Side-chain swaps in a minibinder against a bacterial SCP orthologue domain

The target is a bacterial SCP orthologue domain-containing protein from Actinomycetes.

Target sequence: MSAGIGAPSSVLMPQRGTAAYDRSMPPRRRTDPADGRAALARWQDGADDRATRATAVRFTLEELADVAPGRSVEVRVPPDGAVQAVEGPRHTRGTPPNVVETDPQTWLALAAGELTWDEARAGGRLRASGDRADISHLLPLQAARRR

Starting binder: GYEELYDIMEWLVEQYGDDDNIVDLMYRFFRVYMIEELGFKSEEKIEKEFRKFLKEFYKKYPLPEIEEYLRQ

Computed backbone of the complex, before any changes:
Amino acid sequence: MSAGIGAPSSVLMPQRGTAAYDRSMPPRRRTDPADGRAALARWQDGADDRATRATAVRFTLEELADVAPGRSVEVRVPPDGAVQAVEGPRHTRGTPPNVVETDPQTWLALAAGELTWDEARAGGRLRASGDRADISHLLPLQAARRR
Amino acid sequence: GYEELYDIMEWLVEQYGDDDNIVDLMYRFFRVYMIEELGFKSEEKIEKEFRKFLKEFYKKYPLPEIEEYLRQ
């Protein structure tokens, strides 16, 4: 048994089956805020490389989840990241009630205020499903505003 | 690369690991990544690569939803 080598991480989860994903705390941030702000600024200045895009997307998604914590809306930006956000009822298994899905460039434009929610929907670049999926009141994000 | 894709899947599991649609969500992200970053053009080949990925991912993250998908 190579206990310290190649062991599945799930076997090493803290304890028996009570701990892994049951904590009521939000997921930890995966993007260093300084790196996120720098990537977002580069994107706003016209950078289009994948690393800048992905870092900016992850940062702004995490900022959304911080500003509006909750699990009532799934905000998905494939392939770069996804978060749950907004206070409200968490949907039961089988049918998440509220999903926002869009591409990375559209998401960043919304976060930065370069595109409105209505423009993104009319253009077919954003899909919002569910009665509470309209998160336009949270956009643009404060973290993405230029000063 | 596959390392970044693995990290993305871990993030999805962290956010949505208790959602019975988690594998569908993983596939949506996997597919876009394979097409846009790795240049795949065949849906059939992408799906085969996804199953290979899930077999390895399952060793560390043995979600029931992954097991169910792989039984198909």
């Amino acid at each position: 048994m190579s206990a310290g080598i190649g062991a599945p991480s799930s076997v090493l989860m803290p304890q028996r089956g009570t701990a892994a994903y049951d904590r009521s705390m939000p997921p930890r941030r995966r993007t260093d805020p300084a790196d996120g702000r720098a990537a977002l600024a580069r994107w706003q200045d016209g950078a289009d490389d994948r690393a800048t895009r992905a870092t900016a997307v992850r940062f702004t998604l995490e900022e959304l989840a911080d500003v509006a914590p909750g699990r009532s809306v799934e905000v998905r930006v494939p392939p770069d990241g996804a978060v749950q956000a907004v206070e409200g009822p968490r949907h039961t298994r089988g049918t998440p009630p509220n999903v926002v899905e869009t591409d990375p460039q559209t998401w960043l434009a919304l976060a930065a205020g370069e595109l409105t929610w209505d423009e993104a929907r009319a253009g077919g670049r954003l899909r919002a499903s569910g009665d509470r999926a309209d998160i336009s009141h949270l956009l643009p994000l404060q973290a993405a505003r230029r000063r | 690369g596959y390392e970044e894709l693995y990290d993305i899947m871990e993030w999805l599991v962290e956010q949505y690991g208790d959602d019975d649609n988690i594998v569908d969500l993983m596939y949506r992200f996997f597919r876009v990544y394979m097409i846009e970053e790795l240049g795949f053009k065949s849906e059939e080949k992408i799906e085969k690569e996804f199953r290979k990925f899930l077999k390895e991912f399952y060793k560390k993250y043995p979600l029931p939803e992954i097991e169910e998908y792989l039984r198909q």

All structures and effects on binding described here are computed predictions, not measurements.

The first candidate swaps Tyr16→Phe in the binder's first helix, where the tyrosine lies against Val83 and Gln84 on a target strand. Predicted binding is stronger, and the swap is carried forward. The binder settles differently, with the ring keeping both neighbours and also reaching the target's Glu74 and Ala82. Losing the hydroxyl probably lets it sit closer to the strands without burying a polar group.

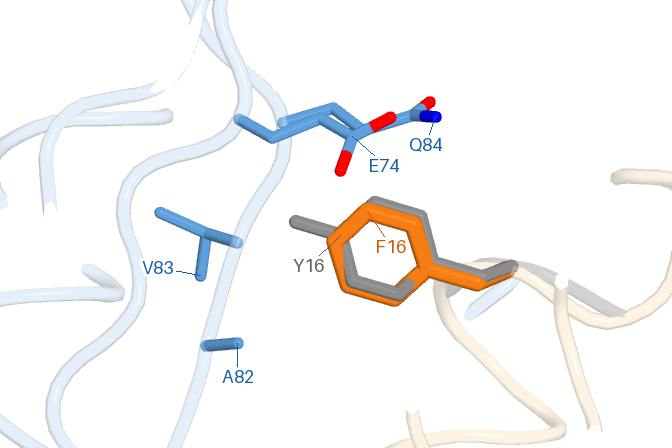
Tyr16→Phe beside target Glu74, Ala82, Val83 and Gln84, with the old side chain gray (overlaid on the new pose), the new one orange and the target's residues blue. Dashes in these pictures mark polar contacts in a single prediction; the text follows the consensus of the predictions, so the two can differ.

The next candidate pairs Val32→Met with Lys45→Tyr. Val32, in the second helix, rests on the target's Pro78 and Pro79 loop, while Lys45, in the third, has no lasting contact with the target. The modelled interaction gets weaker, so both are dropped. Methionine touches the same prolines and Tyr45 finds no partner. A long side chain may fit the prolines less well, but the contacts do not show which swap is responsible.

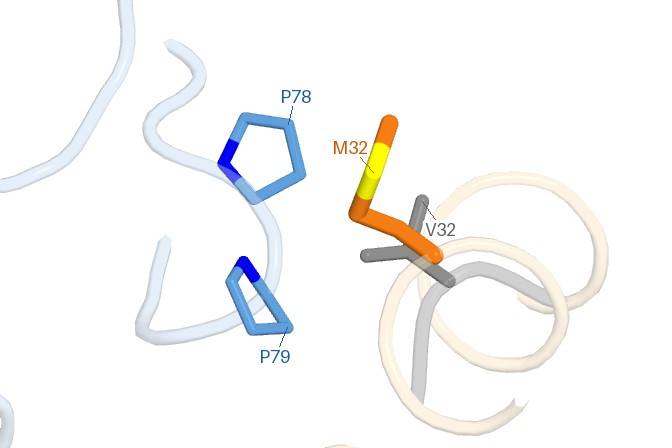
Val32→Met at target Pro78 and Pro79.

Arg28→Tyr changes a second-helix residue that forms a salt bridge with the target's Glu101 but also sits near its Arg76 and Arg127. Predicted binding is essentially unchanged, and the arginine stays. In an adjusted pose, the tyrosine lies against Pro78 and hydrogen-bonds to Glu101. The new packing and the relief from charge repulsion may just offset the lost salt bridge.

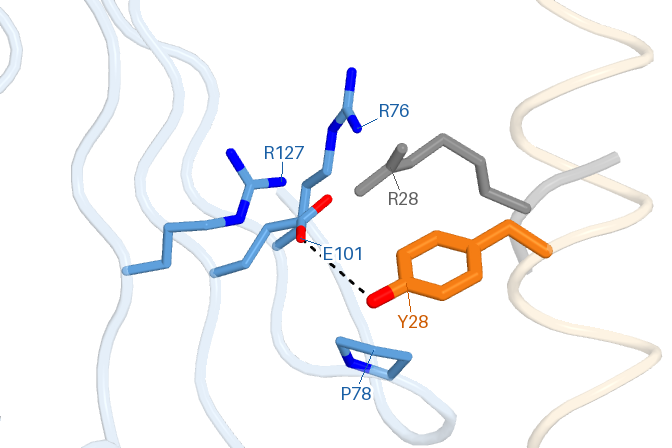
Arg28→Tyr among target Arg76, Pro78, Glu101 and Arg127.

One turn earlier in that helix, Leu25→Asp replaces a leucine that leans on the target's Arg76. This candidate is a poorer predicted binder and is set aside. The binder moves, and the aspartate forms a salt bridge with Arg76 while coming close to the target's Glu74. That repulsion, with the loss of the leucine's nonpolar surface, probably outweighs the new ion pair.

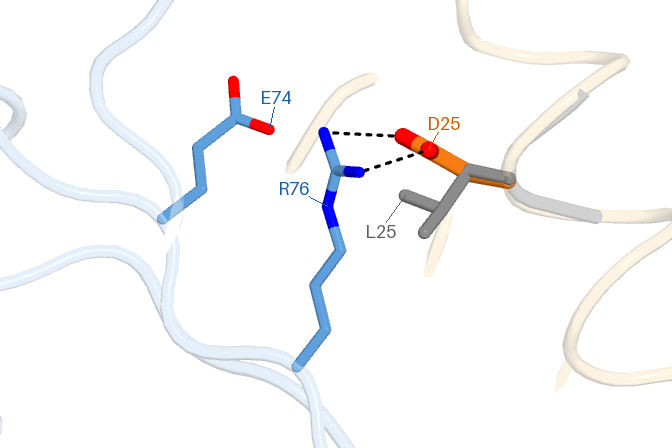
Leu25→Asp near target Glu74 and Arg76, with the old binder overlaid on the new pose.

Asp18→Trp, Arg28→Gln and Glu56→Ser come together. Asp18, in the loop after the first helix, pairs with the target's Arg71 and Arg90. Arg28 is paired with target Glu101, and Glu56, in the third helix, has no regular partner. The modelled interaction is about as strong as before, and none is kept. With the binder repositioned, Trp18 lies against the target's Arg23, Arg71 and Gln84, and Gln28 hydrogen-bonds to Arg76 and Glu101. These contacts seem to compensate for the salt bridges, though opposing effects could be hidden in the combination.

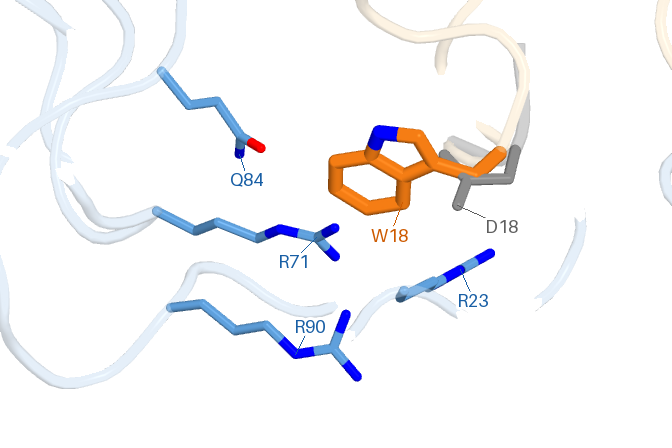
Asp18→Trp among target Arg23, Arg71, Gln84 and Arg90, with the old binder overlaid on the new pose.

In the first helix, Glu10→Ile replaces a glutamate that forms a salt bridge with the target's Arg30. Predicted affinity hardly moves, and the glutamate stays. Isoleucine only grazes Arg30, which suggests that this ion pair contributes little, as is common when water can compete for both charges.

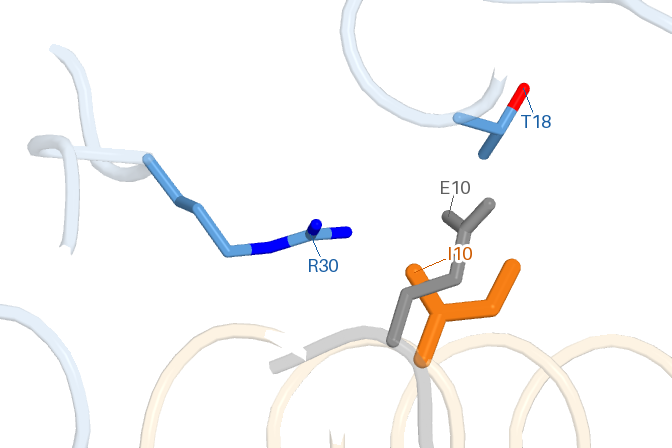
Glu10→Ile near target Thr18 and Arg30.

The following candidate combines Glu3→Ala and Glu37→Ser. Glu3, near the start of the binder, makes no consistent contact, whereas Glu37, in the second helix, forms salt bridges with Arg50 and Arg53 on a target helix. The pair is expected to reduce affinity and is dropped. Serine still touches and hydrogen-bonds to Arg50, but both salt bridges go, and the binder's Phe29 loses contact with target Ala82. Removing the charge beside two arginines is the likelier cause, although it is not tested alone.

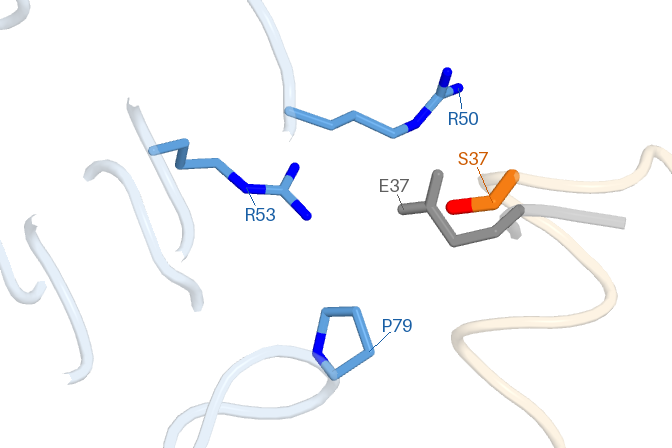
Glu37→Ser near target Arg50, Arg53 and Pro79.

Val13→Tyr and Tyr61→Arg alter two residues that both touch the target's Tyr21, one from the first helix and one from the loop after the third. Predicted binding stays about level, and neither is adopted. The binder shifts, and neither new side chain holds on to the target, so these contacts with Tyr21 appear dispensable.

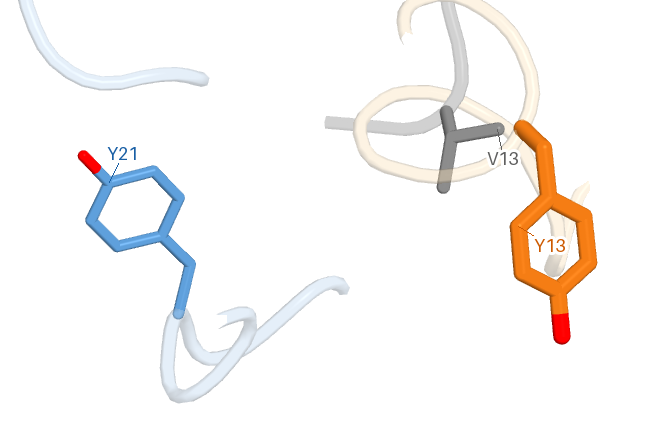
Val13→Tyr near target Tyr21.

Next come Trp11→Phe and Asp20→Glu. Trp11, in the first helix, lies against the target's Arg30, Arg58, Gly81 and Ala82 and hydrogen-bonds to the Ala82 backbone. Asp20, in the following loop, only brushes target Arg93. The modelled interaction gets stronger, and both swaps join Phe16 in the best design so far. Phe11 gives up the hydrogen bond and sits among Arg58, Glu62, Gly81 and Val83, while the longer Glu20 forms a salt bridge with Arg93. As the binder reseats, its Ile8 meets target Pro79 and its Gln15 meets Val83. The smaller ring may let the helix nestle in better, but either swap could account for the gain.

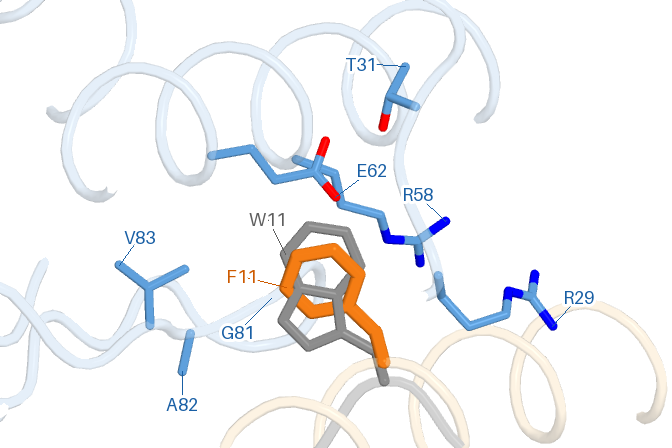
Trp11→Phe with target residues including Arg58, Glu62, Gly81, Ala82 and Val83.

Another candidate carries Leu25→Val, Arg28→Ile and Tyr61→His. The outgoing residues contact the target's Arg76, Glu101 and Tyr21, respectively. Predicted binding is much weaker, and all three are discarded. Val25 hardly reaches Glu74 and Arg76, Ile28 touches Pro78 but offers Glu101 no polar partner, and His61 leaves Tyr21. The binder also moves, drawing Phe11 away from target Glu62 and Val83. Since other changes at 61 are tolerated, the second-helix swaps are the likelier culprits, perhaps partly because β-branched residues are less at home in a helix.

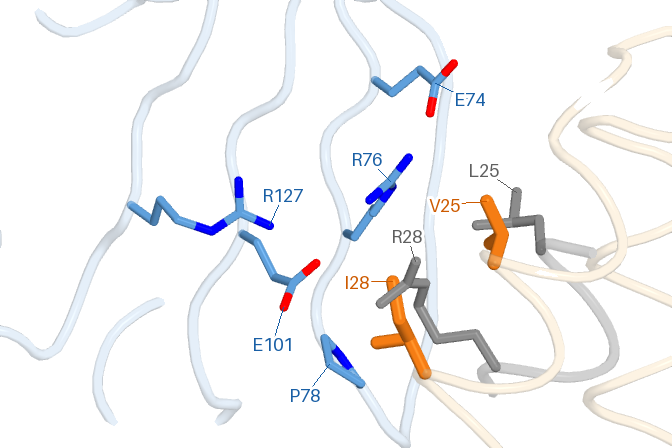
Arg28→Ile and Leu25→Val near target Glu74, Arg76, Pro78, Glu101 and Arg127.

Gly17→Ser, Leu25→Trp and Glu49→Val are tried together. The backbone of Gly17, just past the first helix, hydrogen-bonds to the target's Arg23. Leu25 rests on target Arg76, and Glu49, in the third helix, touches target Gly4. The result is a far poorer predicted binder, and it goes no further. In the altered pose, Ser17 only skims Tyr21 and Arg23, Trp25 lies across Glu74 and Arg76, and Val49 loses contact. The indole may be too bulky, or the loop may need glycine's flexibility, and this candidate cannot separate the two.

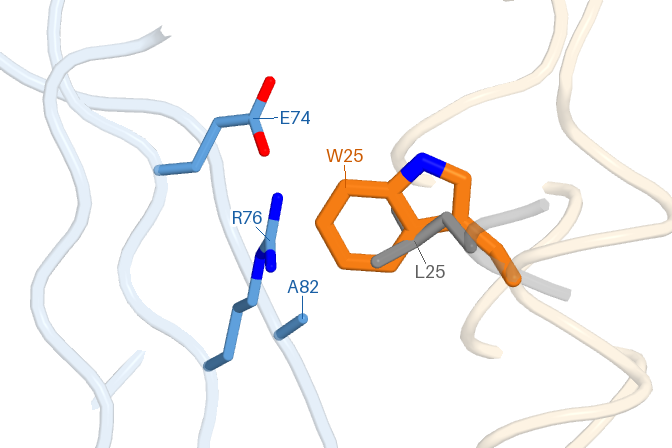
Leu25→Trp beside target Glu74, Arg76 and Ala82.

Arg28→Tyr returns, now with Val32→Thr and Leu54→Met. Arg28 still sits between the target's Glu101 and its Arg76 and Arg127, Val32 rests on the two prolines, and Leu54, in the third helix, has no target partner. This combination is expected to enhance affinity and becomes the best design so far. Tyr28 again meets Pro78 and hydrogen-bonds to Glu101, Thr32 keeps both prolines, and Met54 makes no lasting contact. A change in seating also brings the binder's Glu4 against target Arg50 and into a salt bridge with Arg58, albeit near Asp80. Tyr28 alone made no difference earlier, so the gain presumably involves its companions or the swaps kept since then.

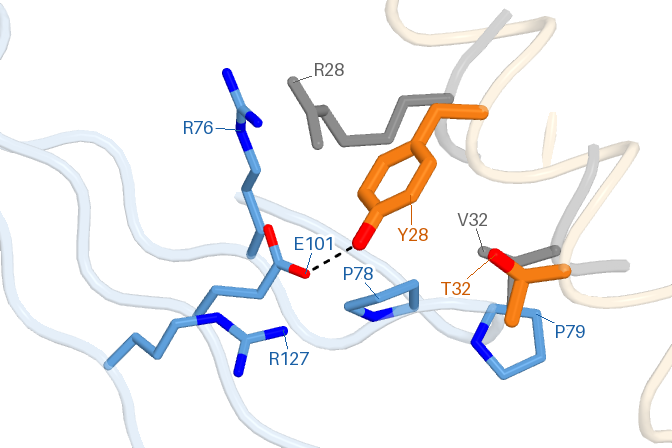
Arg28→Tyr and Val32→Thr near target Arg76, Pro78, Pro79, Glu101 and Arg127.

Phe11→Trp restores the original residue at a position where phenylalanine now touches the target's Arg30, Arg58, Glu62, Gly81 and Val83. The modelled interaction gets much weaker, so phenylalanine stays. Tryptophan keeps most of those neighbours but loses Val83, and the salt bridge from binder Glu4 to Arg58 disappears. This single swap shows that the smaller ring is preferred in this design, probably for its fit, and suggests that it contributed to the earlier gain.

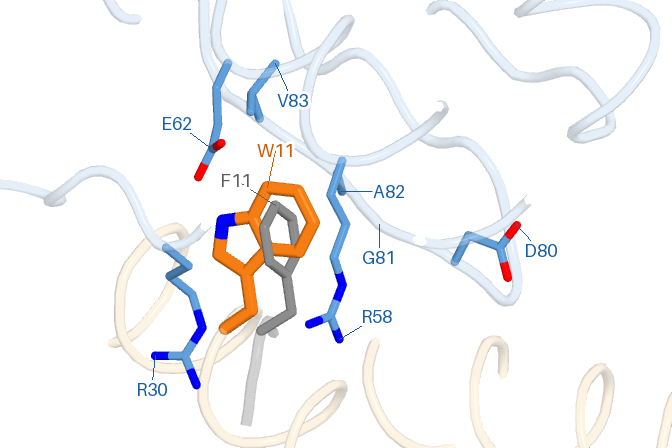
Phe11→Trp with target residues including Arg30, Arg58, Glu62, Gly81 and Val83.

Toward the binder's far end, Tyr61→Phe accompanies Glu65→Arg. Tyr61 touches the target's Tyr21, and Glu65, in the fourth helix, pairs with its Arg23. There is no appreciable change in predicted binding, and neither is kept. Both new residues are out of regular contact, and the binder's Asp18 loses its hold on target Arg23 and Arg71. This edge of the interface seems to bear little load.

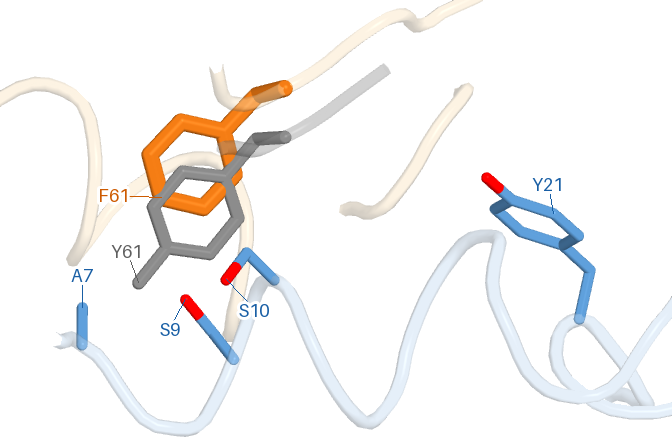
Tyr61→Phe near target Ala7, Ser9, Ser10 and Tyr21.

Gln15→Met changes a first-helix residue that touches the target's Pro27 and Val83 and makes a backbone hydrogen bond with Gln84. The candidate is about as good a predicted binder as the best design so far, which stands. Methionine keeps Pro27 and Val83 and adds Glu62, while the hydrogen bond and several contacts elsewhere are lost. Extra nonpolar contact may roughly balance those losses.

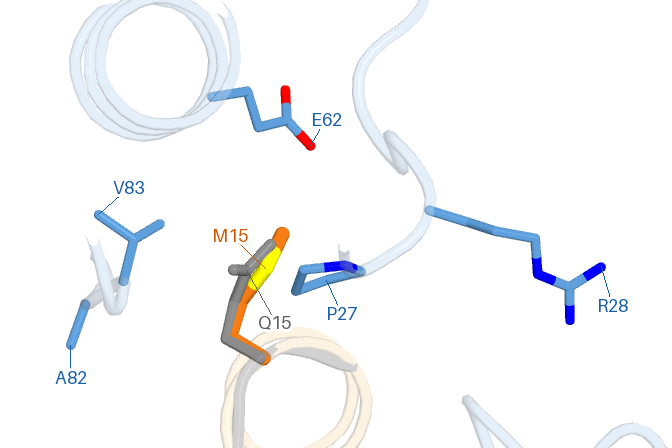
Gln15→Met among target Pro27, Arg28, Glu62, Ala82 and Val83.

Phe29→Arg is combined with Tyr61→Leu. Phe29, in the second helix, covers the target's Arg76, Val77, Pro78, Pro79, Gly81 and Ala82, while Tyr61 touches target Tyr21. Predicted binding is far weaker, and both are rejected. Leu61 keeps its contact, but Arg29 abandons the ring's site, pairing with Glu101 close to the like charges of Arg76 and Arg127. The binder is displaced, and its Phe11 moves onto part of the vacated surface. Losing the aromatic anchor at 29 is the most plausible cause.

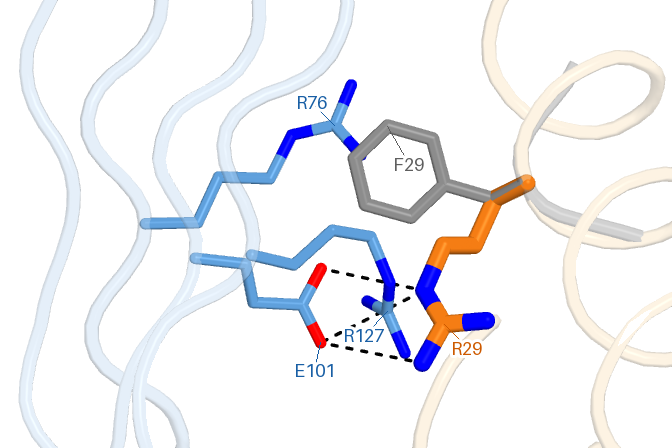
Phe29→Arg near target Arg76, Glu101 and Arg127, with the old binder overlaid on the new pose.

The best design overall is the twelfth candidate, carrying Trp11→Phe, Tyr16→Phe, Asp20→Glu, Arg28→Tyr, Val32→Thr and Leu54→Met. It is a much better predicted binder than the starting design, and its interface is modelled with confidence.

Final binder: GYEELYDIMEFLVEQFGDDENIVDLMYYFFRTYMIEELGFKSEEKIEKEFRKFMKEFYKKYPLPEIEEYLRQ

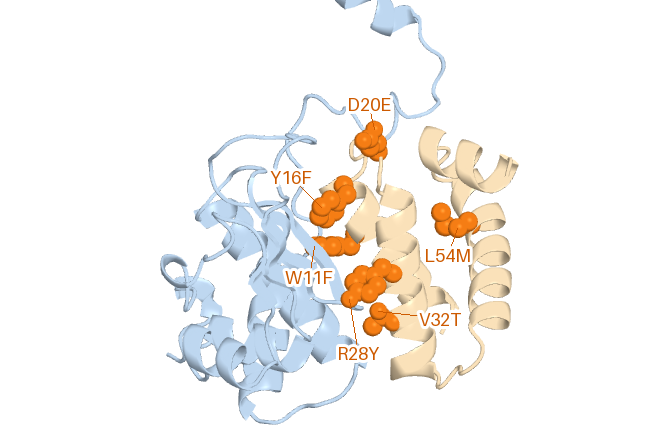
The final complex, with the target pale blue, the binder pale orange and the side chains that differ from the start shown as orange spheres.

The predictions favor a binder whose first two helices cover the target's strands and proline loop from Glu74 to Gln84. Phenylalanine suits binder positions 11 and 16 better than tryptophan and tyrosine, respectively, and Phe29 appears to anchor the second helix. Leucine is the best-supported choice at 25, against target Arg76, since every candidate replacing it has weaker predicted binding. Position 28 accommodates side chains that offer target Glu101 a polar partner, with tyrosine also covering Pro78, and compact valine or threonine fits at 32.

Around this core, the predictions favor acidic residues facing target arginines, notably Glu37 at Arg50 and Arg53 and perhaps Glu20 at Arg93, though both are judged only in combinations. Binder positions 10, 13, 15, 18, 61 and 65 look more forgiving. The changes to avoid are extra bulk at 11 and trading nonpolar contact for charge at 25 or, probably, 29, where a new salt bridge comes with a like charge next door.